# Nanobody edits against a GNAT domain protein from Prosthecobacter debontii

The target is an acetyltransferase (GNAT) domain-containing protein from Prosthecobacter debontii; the sequence shown may be one domain of it. The binder is a nanobody, and residues in both chains are numbered sequentially as shown.

Target sequence: MEALECLLEYGFDTLGLHRVIAITSDQNHAAASLFRRLGFRQEAHHIEHRWYKSSWESEFVFALLKREWELRSQKEA

Starting nanobody: QVQLVESGGGLVQPGRSLRLSCAASGYPVRDLNIAWYRQAPGKQRELVASIFIIGFTIYADSVKGRFTISRDNGKNTVYLQMNSLKPEDTAVYYCNVFPGNYWGQGTQVTVSS

In silico complex, binder last:
Amino acid sequence: MEALECLLEYGFDTLGLHRVIAITSDQNHAAASLFRRLGFRQEAHHIEHRWYKSSWESEFVFALLKREWELRSQKEA
Amino acid sequence: QVQLVESGGGLVQPGRSLRLSCAASGYPVRDLNIAWYRQAPGKQRELVASIFIIGFTIYADSVKGRFTISRDNGKNTVYLQMNSLKPEDTAVYYCNVFPGNYWGQGTQVTVSS
Repeated sequence: MEALECLLEYGFDTLGLHRVIAITSDQNHAAASLFRRLGFRQEAHHIEHRWYKSSWESEFVFALLKREWELRSQKEA
Repeated sequence: QVQLVESGGGLVQPGRSLRLSCAASGYPVRDLNIAWYRQAPGKQRELVASIFIIGFTIYADSVKGRFTISRDNGKNTVYLQMNSLKPEDTAVYYCNVFPGNYWGQGTQVTVSS
């Protein structure tokens, strides 16, 4: 949580990014939970999209806009 | 304690590829969150990509589908594979460990015909 919030704070609040994309294995439930808690929206689920460690892996793609980050930050302030 | 050295920059033509390396020393890269940033002259620094300890990656929208961040624990190095390079990718590229404030010295990438 802390490292991801640090990155998003620097990227959105300091550097003025518009949008970021987060990608994780659909088996990485901890990562998916973090994205959802921070307000990321799932935009894709790529089924058996990647060959990794002797098997086909599926991936989630999440996105977050600067305005969505700012609304969450205001709500928590 | 951790030291970061970027390498792999250079002058390339549009449409070509480069791979940047961020070699870490003093700490295992598998236990670090590492990001690549870039800064062009006269512009604000920009996030490019990040790889997290728990195995997920973050990308700025401007490089999605063209750049890939990866980690090689055996070489204690994080890579940024940059494909389909454009003139607007011209910048000094820095790697950074976060949270904390450990930065490399940067490597220049110039995309020009």

The structures and the changes in binding described here are all computed predictions; none has been measured.

1. Phe98 to Met. Phe98 sits in CDR3 of the nanobody, where its ring lies against Ala3 and Leu7 on a helix of the target. The edit keeps a large nonpolar side chain but removes the ring. Predicted binding is weaker, and Phe98 stays. Met98 still reaches the target's Leu7 but loses Ala3, and the neighboring binder residue Pro99 loses Ala3 as well. A likely reason is that the flexible Met chain covers this nonpolar patch less well than an aromatic ring.

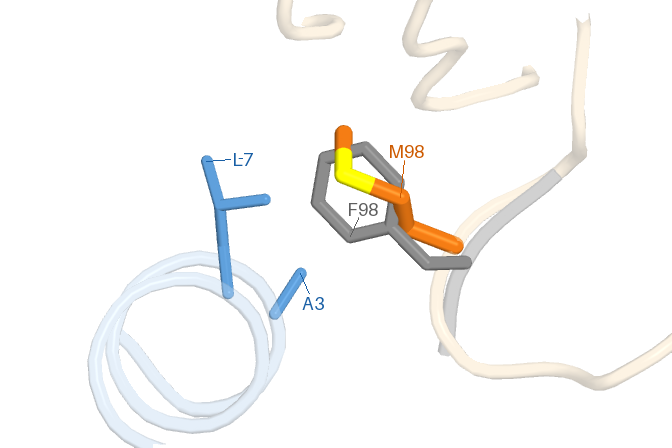
Close-up of Phe98 to Met, with the old side chain in gray, the new one in orange and the target's Ala3 and Leu7 in blue. Dashes in these pictures mark polar contacts in a single prediction; the text counts only contacts that most of the models share.

2. Tyr59 to Ile. Tyr59, in CDR2, meets a strand of the target in two ways: its backbone hydrogen-bonds with the backbone of Ile21, and its ring rests on Ile23. The edit swaps the ring for a smaller, branched nonpolar chain. This mutant ranks far worse, so Tyr59 is kept. The backbone hydrogen bond survives, but the contact with the target's Ile23 is gone, and a new one between the binder's Pro99 and the target's Cys6 does not make up for it. The loss probably reflects the missing aromatic surface over Ile23.

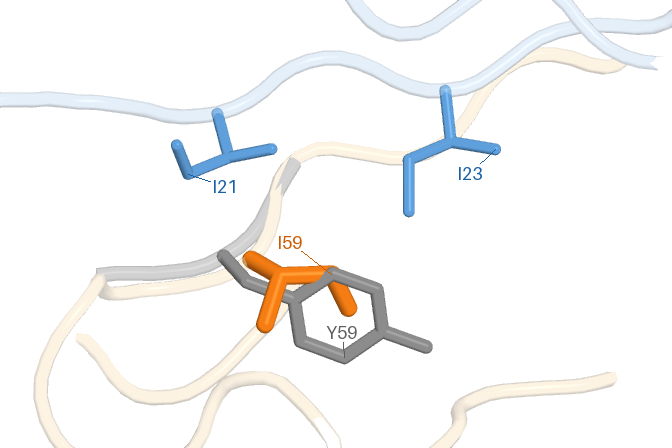
Close-up of Tyr59 to Ile, with the target's Ile21 and Ile23 drawn.

3. Tyr59 to Met. The same CDR2 position is edited again, with Tyr59 still pairing with the target's Ile21 through its backbone and covering Ile23 with its ring. Met is longer than Ile and can reach further, but it has no ring. The edit is predicted to impair binding, and the best design so far keeps its Tyr. Met59 retains both contacts, and the binder's Asp61 even gains one with the target's Ile21. Reach alone therefore seems not to be enough; an aromatic face may simply suit this spot better.

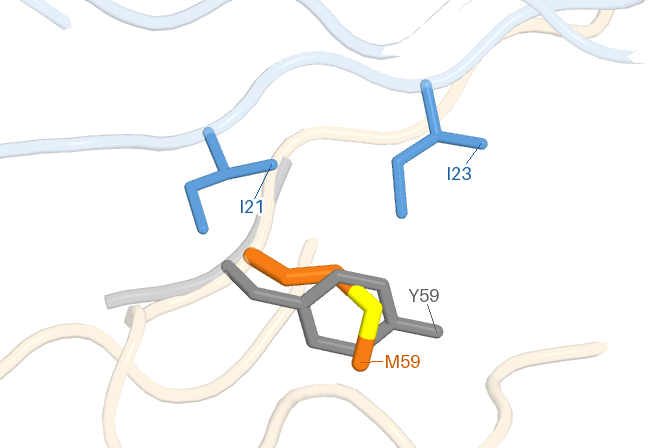
Close-up of Tyr59 to Met, with the target's Ile21 and Ile23 drawn.

4. Ile54 to Leu. Ile54 is a CDR2 residue whose backbone hydrogen-bonds to Asn28 in a target loop, while its side chain rests on Ala31 of the helix that follows. Leu has the same size and the same nonpolar character, with its branch one carbon further out. Predicted binding is improved, and Leu54 is carried forward. The hydrogen bond to the target's Asn28 remains, and the side chain now touches Ala30 as well as Ala31. The altered branching probably lets the same amount of nonpolar surface cover more of the helix.

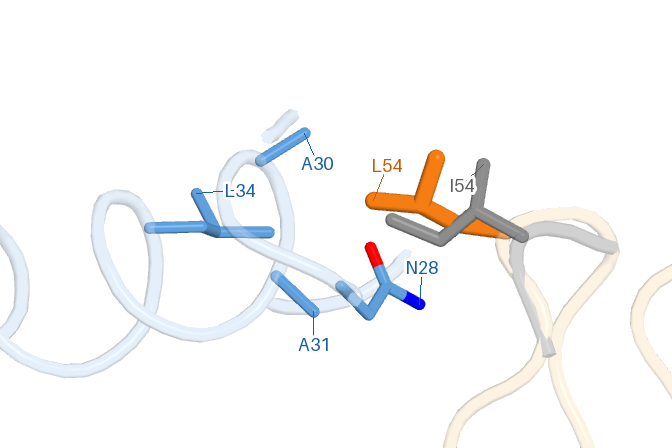
Close-up of Ile54 to Leu, with the target's Asn28, Ala30, Ala31 and Leu34 drawn.

5. Leu54 to Tyr. The new Leu54 lies on the target's Ala30 and Ala31, with its backbone bonded to Asn28. The edit brings in a larger, aromatic side chain carrying a hydroxyl group. Predicted binding is reduced, and Leu54 stays. Tyr54 keeps the backbone hydrogen bond but no longer rests on either alanine. A bulky, partly polar side chain is probably a poorer match for these two small nonpolar residues than a compact Leu.

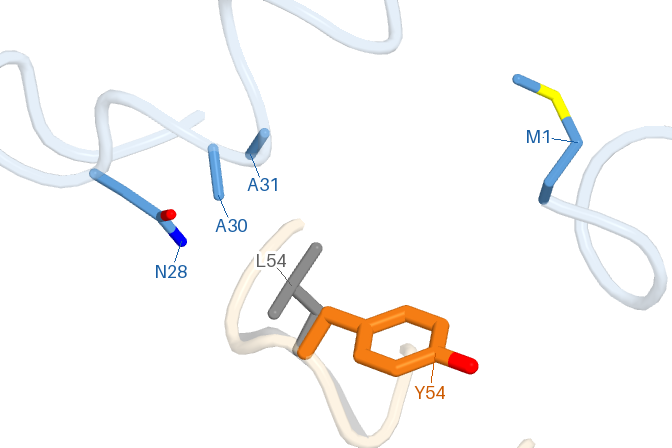
Close-up of Leu54 to Tyr, with the target's Met1, Asn28, Ala30 and Ala31 drawn.

6. Arg30 to Ser. Arg30 belongs to CDR1 and has no lasting contact with the target. The edit replaces a long, positively charged side chain with a small, neutral one. Predicted binding is essentially unchanged, and the best design so far keeps Arg30. Ser30 makes no lasting contact either, which fits a position that lies outside the interface.

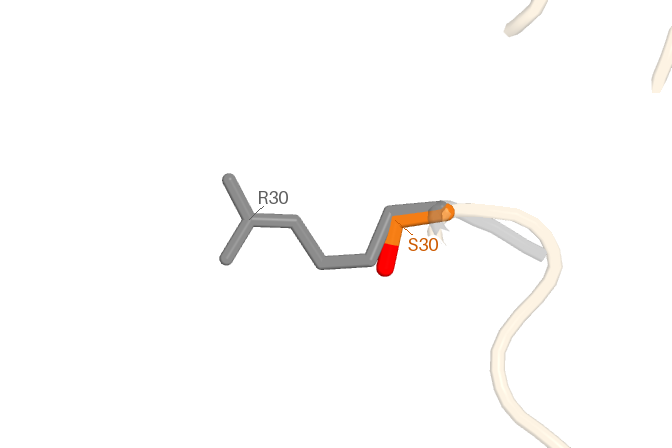
Close-up of Arg30 to Ser, where no target residue is close enough to be drawn.

7. Phe56 to Tyr. Phe56, in CDR2, is surrounded by the target's Leu4, Thr24, Ala31, Leu34 and Phe35, a mostly nonpolar set drawn from two helices and a strand. The edit keeps the ring and adds a single hydroxyl group. The mutant ranks far worse, and Phe56 remains. The model no longer settles on a trustworthy placement of the binder, so there are no new contacts to interpret. One plausible reason is the cost of putting a polar group into such nonpolar surroundings.

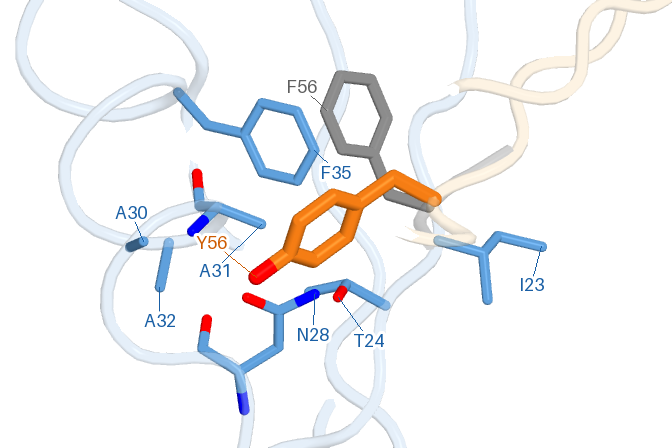
Close-up of Phe56 to Tyr, with the mutant laid onto the earlier design's pose and the target's Ile23, Thr24, Asn28, Ala30, Ala31, Ala32 and Phe35 drawn.

8. Phe56 to His. The same Phe, enclosed by the target's Leu4, Thr24, Ala31, Leu34 and Phe35, is now replaced by a smaller ring that is polar throughout. Predicted binding is much weaker, and Phe56 is retained. Again the prediction gives no dependable bound arrangement. His is still aromatic, so a ring by itself does not appear to satisfy this pocket; its polarity is the likely problem.

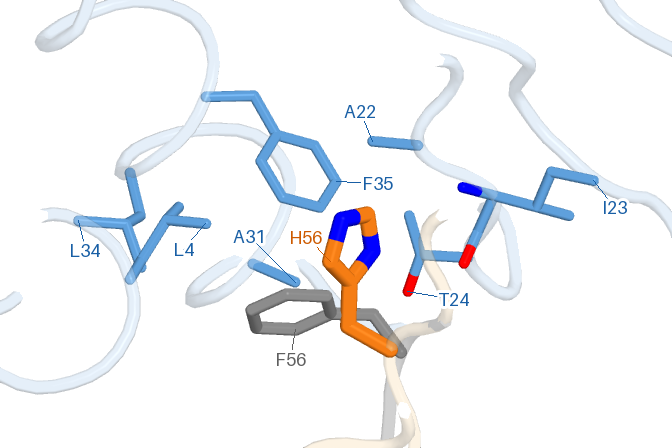
Close-up of Phe56 to His, with the mutant laid onto the earlier design's pose and the target's Leu4, Ala22, Ile23, Thr24, Ala31, Leu34 and Phe35 drawn.

9. Tyr59 to Trp. Tyr59 still holds the target's Ile21 through its backbone and covers Ile23 with its ring. This edit exchanges one aromatic side chain for a larger one. It is predicted to improve binding, and Trp59 joins the best design so far. Both original contacts persist. Nearby, the binder's Asp61 now touches the target's Ile21 and Lys64 touches Ile23, while Ile58 lets go of Leu7. The broader ring system probably offers more nonpolar surface to this strand.

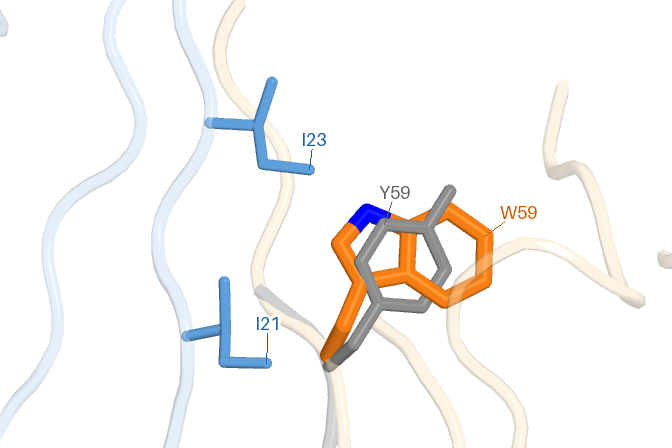
Close-up of Tyr59 to Trp, with the target's Ile21 and Ile23 drawn.

10. Gly55 to Tyr. Gly55 lies in CDR2 between Leu54 and Phe56, and comes only marginally close to the target's Thr24 and Asn28. The edit puts a large aromatic side chain where there was none. Predicted binding falls sharply, and Gly55 stays. Tyr55 gets no closer to the target than Gly did, and the adjacent Leu54 loses both Ala30 and Ala31. The added bulk probably disturbs the loop without earning a contact of its own.

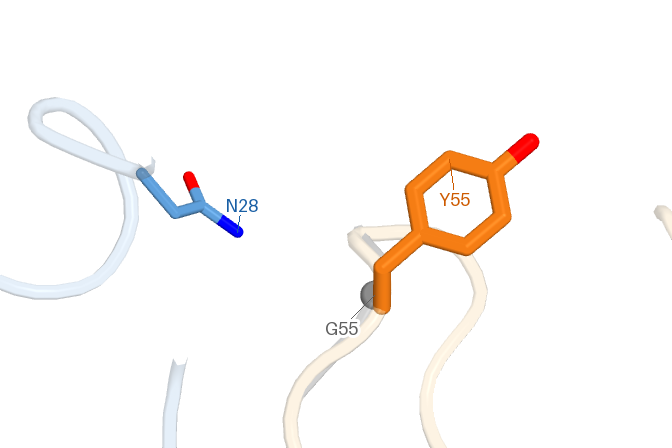
Close-up of Gly55 to Tyr, with the target's Asn28 drawn.

11. Phe52 to Tyr. Phe52, also in CDR2, rests on Ala3, Leu4 and Leu7 along one target helix. The edit retains the ring and adds a hydroxyl group. The mutant ranks far worse, and Phe52 is kept. No reliable bound pose emerges, so its contacts cannot be read. The added polarity is a likely cause, given that all three target neighbors are nonpolar.

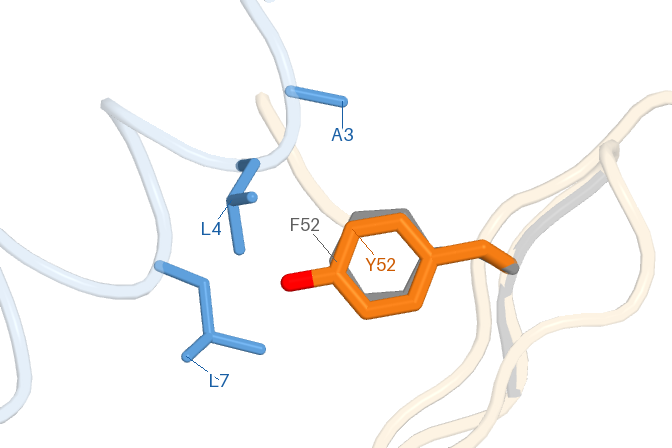
Close-up of Phe52 to Tyr, with the mutant laid onto the earlier design's pose and the target's Ala3, Leu4 and Leu7 drawn.

12. Phe56 to Tyr. This edit has been tried before, but here it is made alongside Trp59. Phe56 still sits among the target's Leu4, Thr24, Ala31, Leu34 and Phe35. Predicted binding is again far weaker, and Phe56 remains in place. As before, the model finds no convincing placement for the mutant. The larger ring at position 59 does not rescue the hydroxyl group, which is probably still a poor fit for nonpolar surroundings.

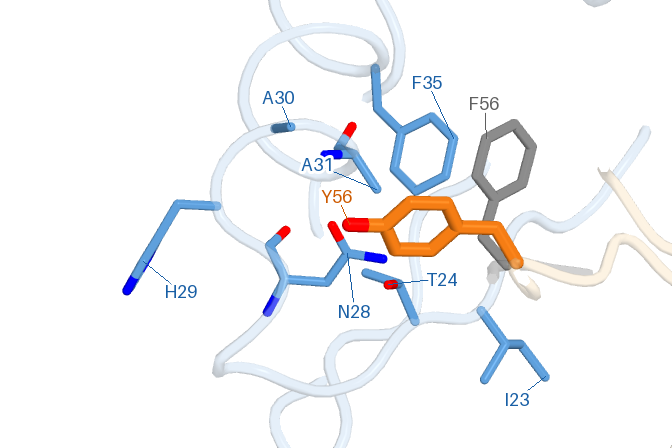
Close-up of Phe56 to Tyr, with the mutant laid onto the earlier design's pose and the target's Ile23, Thr24, Asn28, His29, Ala30, Ala31 and Phe35 drawn.

13. Phe52 to Pro. Phe52 covers the target's Ala3, Leu4 and Leu7. Pro is nonpolar too, but much smaller, and it stiffens the backbone. The edit is predicted to impair binding severely, and Phe52 stays. Pro52 holds no lasting contact with the target. Elsewhere in the binder, Arg45 loses a hydrogen bond to the target's Tyr10, Leu47 loses Leu7 and Leu54 loses Ala30; Ile58 gains Leu7 and Pro99 gains Cys6. The small ring probably cannot fill the space Phe occupied.

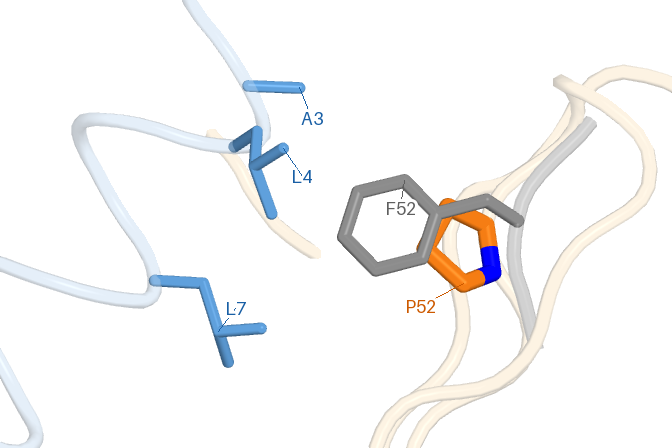
Close-up of Phe52 to Pro, with the target's Ala3, Leu4 and Leu7 drawn.

14. Trp59 to Met. Trp59 pairs with the backbone of the target's Ile21 and lies over Ile23. The edit gives up the aromatic rings for a flexible nonpolar chain. Predicted binding is far weaker, and Trp59 is retained. Met59 itself keeps both contacts, but the binder's Leu54 loses Ala30 and Ala31, and Lys64 loses Ile23. Ile58 gains Leu7 and Val20 without making up the difference. The result is consistent with a preference for broad aromatic surface here.

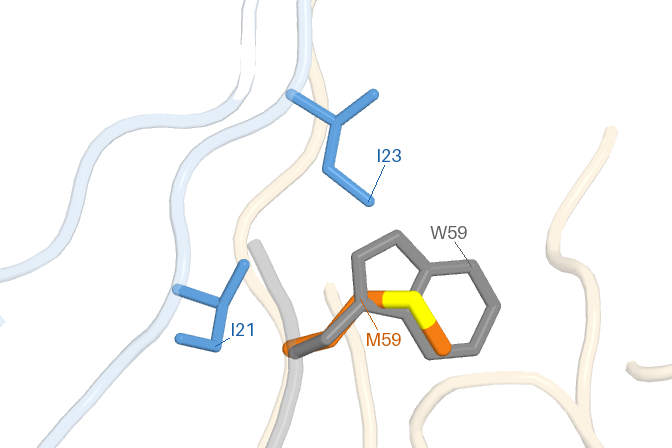
Close-up of Trp59 to Met, with the target's Ile21 and Ile23 drawn.

15. Asn33 to Leu. Asn33 is a CDR1 residue that only just reaches the target's Ala3. The edit replaces a polar side chain with a nonpolar one of similar size. The mutant ranks far worse, and Asn33 stays. The prediction offers no dependable pose, and the slight contact Asn33 had does not explain so large a drop. The cause remains open.

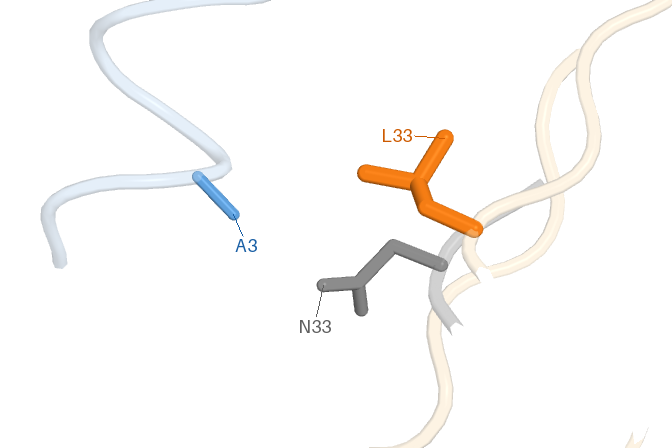
Close-up of Asn33 to Leu, with the target's Ala3 drawn.

16. Ser50 to Gly. Ser50, in CDR2, makes no more than a glancing contact with the target's Leu7. The edit removes its small polar side chain altogether. Predicted binding is stronger, and Gly50 is carried forward. Gly50 has no lasting contact of its own; the binder's Ile58 gains the target's Val20, while Asp61 loses Ile21. These modest exchanges do not fully explain the gain, though removing a polar group beside a nonpolar Leu may contribute.

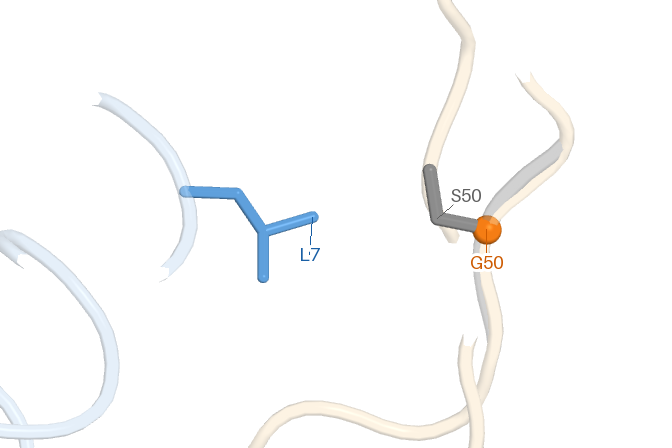
Close-up of Ser50 to Gly, with the target's Leu7 drawn.

17. Ile58 to Leu. Ile58, in CDR2, rests on the target's Leu4, Val20 and Ala22, between a helix and a strand. Leu has the same size and polarity but a different branching pattern. Predicted binding is about the same, and the best design so far keeps Ile58. Leu58 holds all three contacts and adds Leu7. The extra contact brings no visible benefit, perhaps because the two side chains bury similar nonpolar surface.

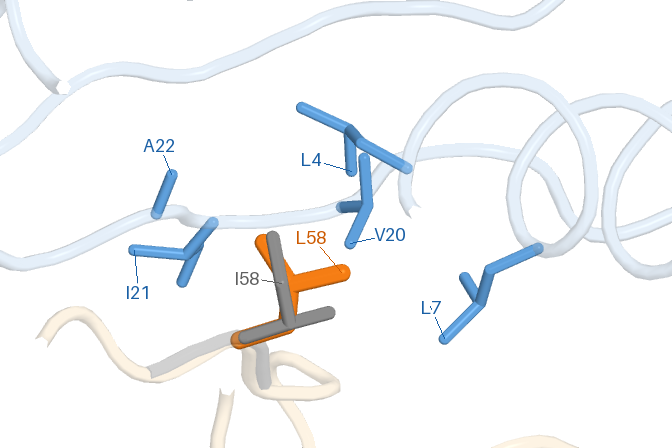
Close-up of Ile58 to Leu, with the target's Leu4, Leu7, Val20, Ile21 and Ala22 drawn.

18. Phe52 to Ile. Phe52 is still lying on the target's Ala3, Leu4 and Leu7. This edit stays nonpolar but exchanges the ring for a smaller, branched chain. The mutant ranks far worse, and Phe52 is kept. The model again fails to place the binder with any assurance. Nonpolar character alone therefore seems insufficient, and the size and shape of the Phe ring probably matter.

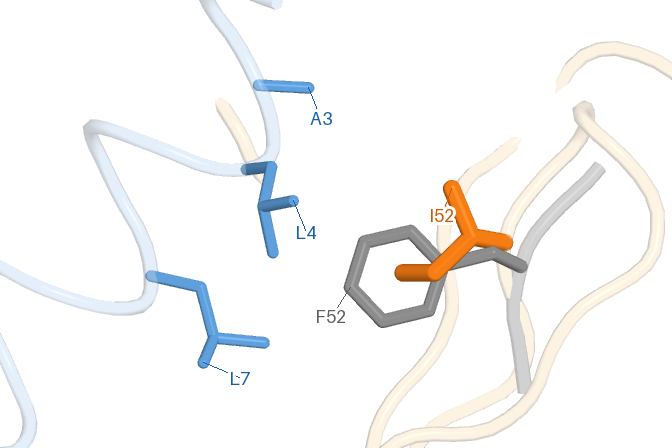
Close-up of Phe52 to Ile, with the mutant laid onto the earlier design's pose and the target's Ala3, Leu4 and Leu7 drawn.

19. Ile58 to Val. Ile58 touches the target's Leu4, Val20 and Ala22. Val has the same nonpolar, branched character but is one carbon shorter. Predicted binding is much reduced, and Ile58 stays. Val58 keeps Ala22 and picks up Leu7, but loses Leu4 and Val20. The shorter side chain probably leaves the space between helix and strand underfilled.

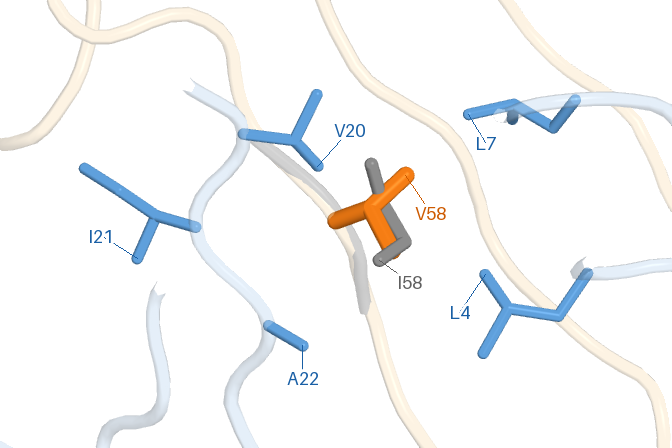
Close-up of Ile58 to Val, with the target's Leu4, Leu7, Val20, Ile21 and Ala22 drawn.

The best design overall is the one carrying Ile54 to Leu, Tyr59 to Trp and Ser50 to Gly. It ranks far better than the starting nanobody in predicted binding.

Final nanobody: QVQLVESGGGLVQPGRSLRLSCAASGYPVRDLNIAWYRQAPGKQRELVAGIFILGFTIWADSVKGRFTISRDNGKNTVYLQMNSLKPEDTAVYYCNVFPGNYWGQGTQVTVSS

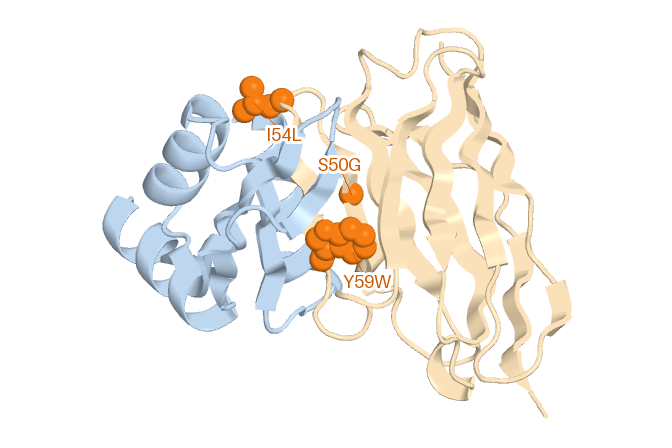
The whole final complex, with the target in pale blue, the binder in pale orange and the side chains that differ from the start as orange spheres.

What this target wants from a binder

The predictions favor a CDR2 that presents a nearly continuous nonpolar surface to the target's helices and central strands. Positions 52 and 56 are the most demanding, and both favor Phe. At 56, Tyr and His fail, so a polar ring is best avoided. At 52, Tyr, Pro and Ile all fail, which suggests that the side chain must be both nonpolar and as full as a Phe ring.

Position 59 favors a large aromatic side chain over the target's Ile23: Trp ranks above Tyr, while Met and Ile fall behind. Its backbone pairing with Ile21 persists in every variant, so that bond alone does not secure strong predicted binding. Position 54 favors a compact Leu against Ala30 and Ala31, ahead of Ile and Tyr. Position 58 accepts Ile or Leu, but Val appears too short.

Small residues have a place too. Gly is favored at position 50, though the contacts explain this only in part, and at position 55 a bulky Tyr is predicted to be costly. In CDR1, Asn33 is best left alone, for reasons that remain unclear, while position 30 tolerates the change from Arg to Ser. In CDR3, Phe98 is favored over Met against Ala3 and Leu7.

Other contacts in the final model were never tested by an edit, so their importance is only inferred. Asp61 forms a salt bridge with the target's Arg19, which argues for keeping a negative charge there. The side chain of Gln44 hydrogen-bonds to the backbone of Thr14, and Tyr37, Leu47 and Trp103 cover nonpolar or aromatic target residues around Leu7, Tyr10, Leu15 and Leu17. The cautious course is to preserve these while avoiding added polarity, lost ring surface or unneeded bulk in CDR2.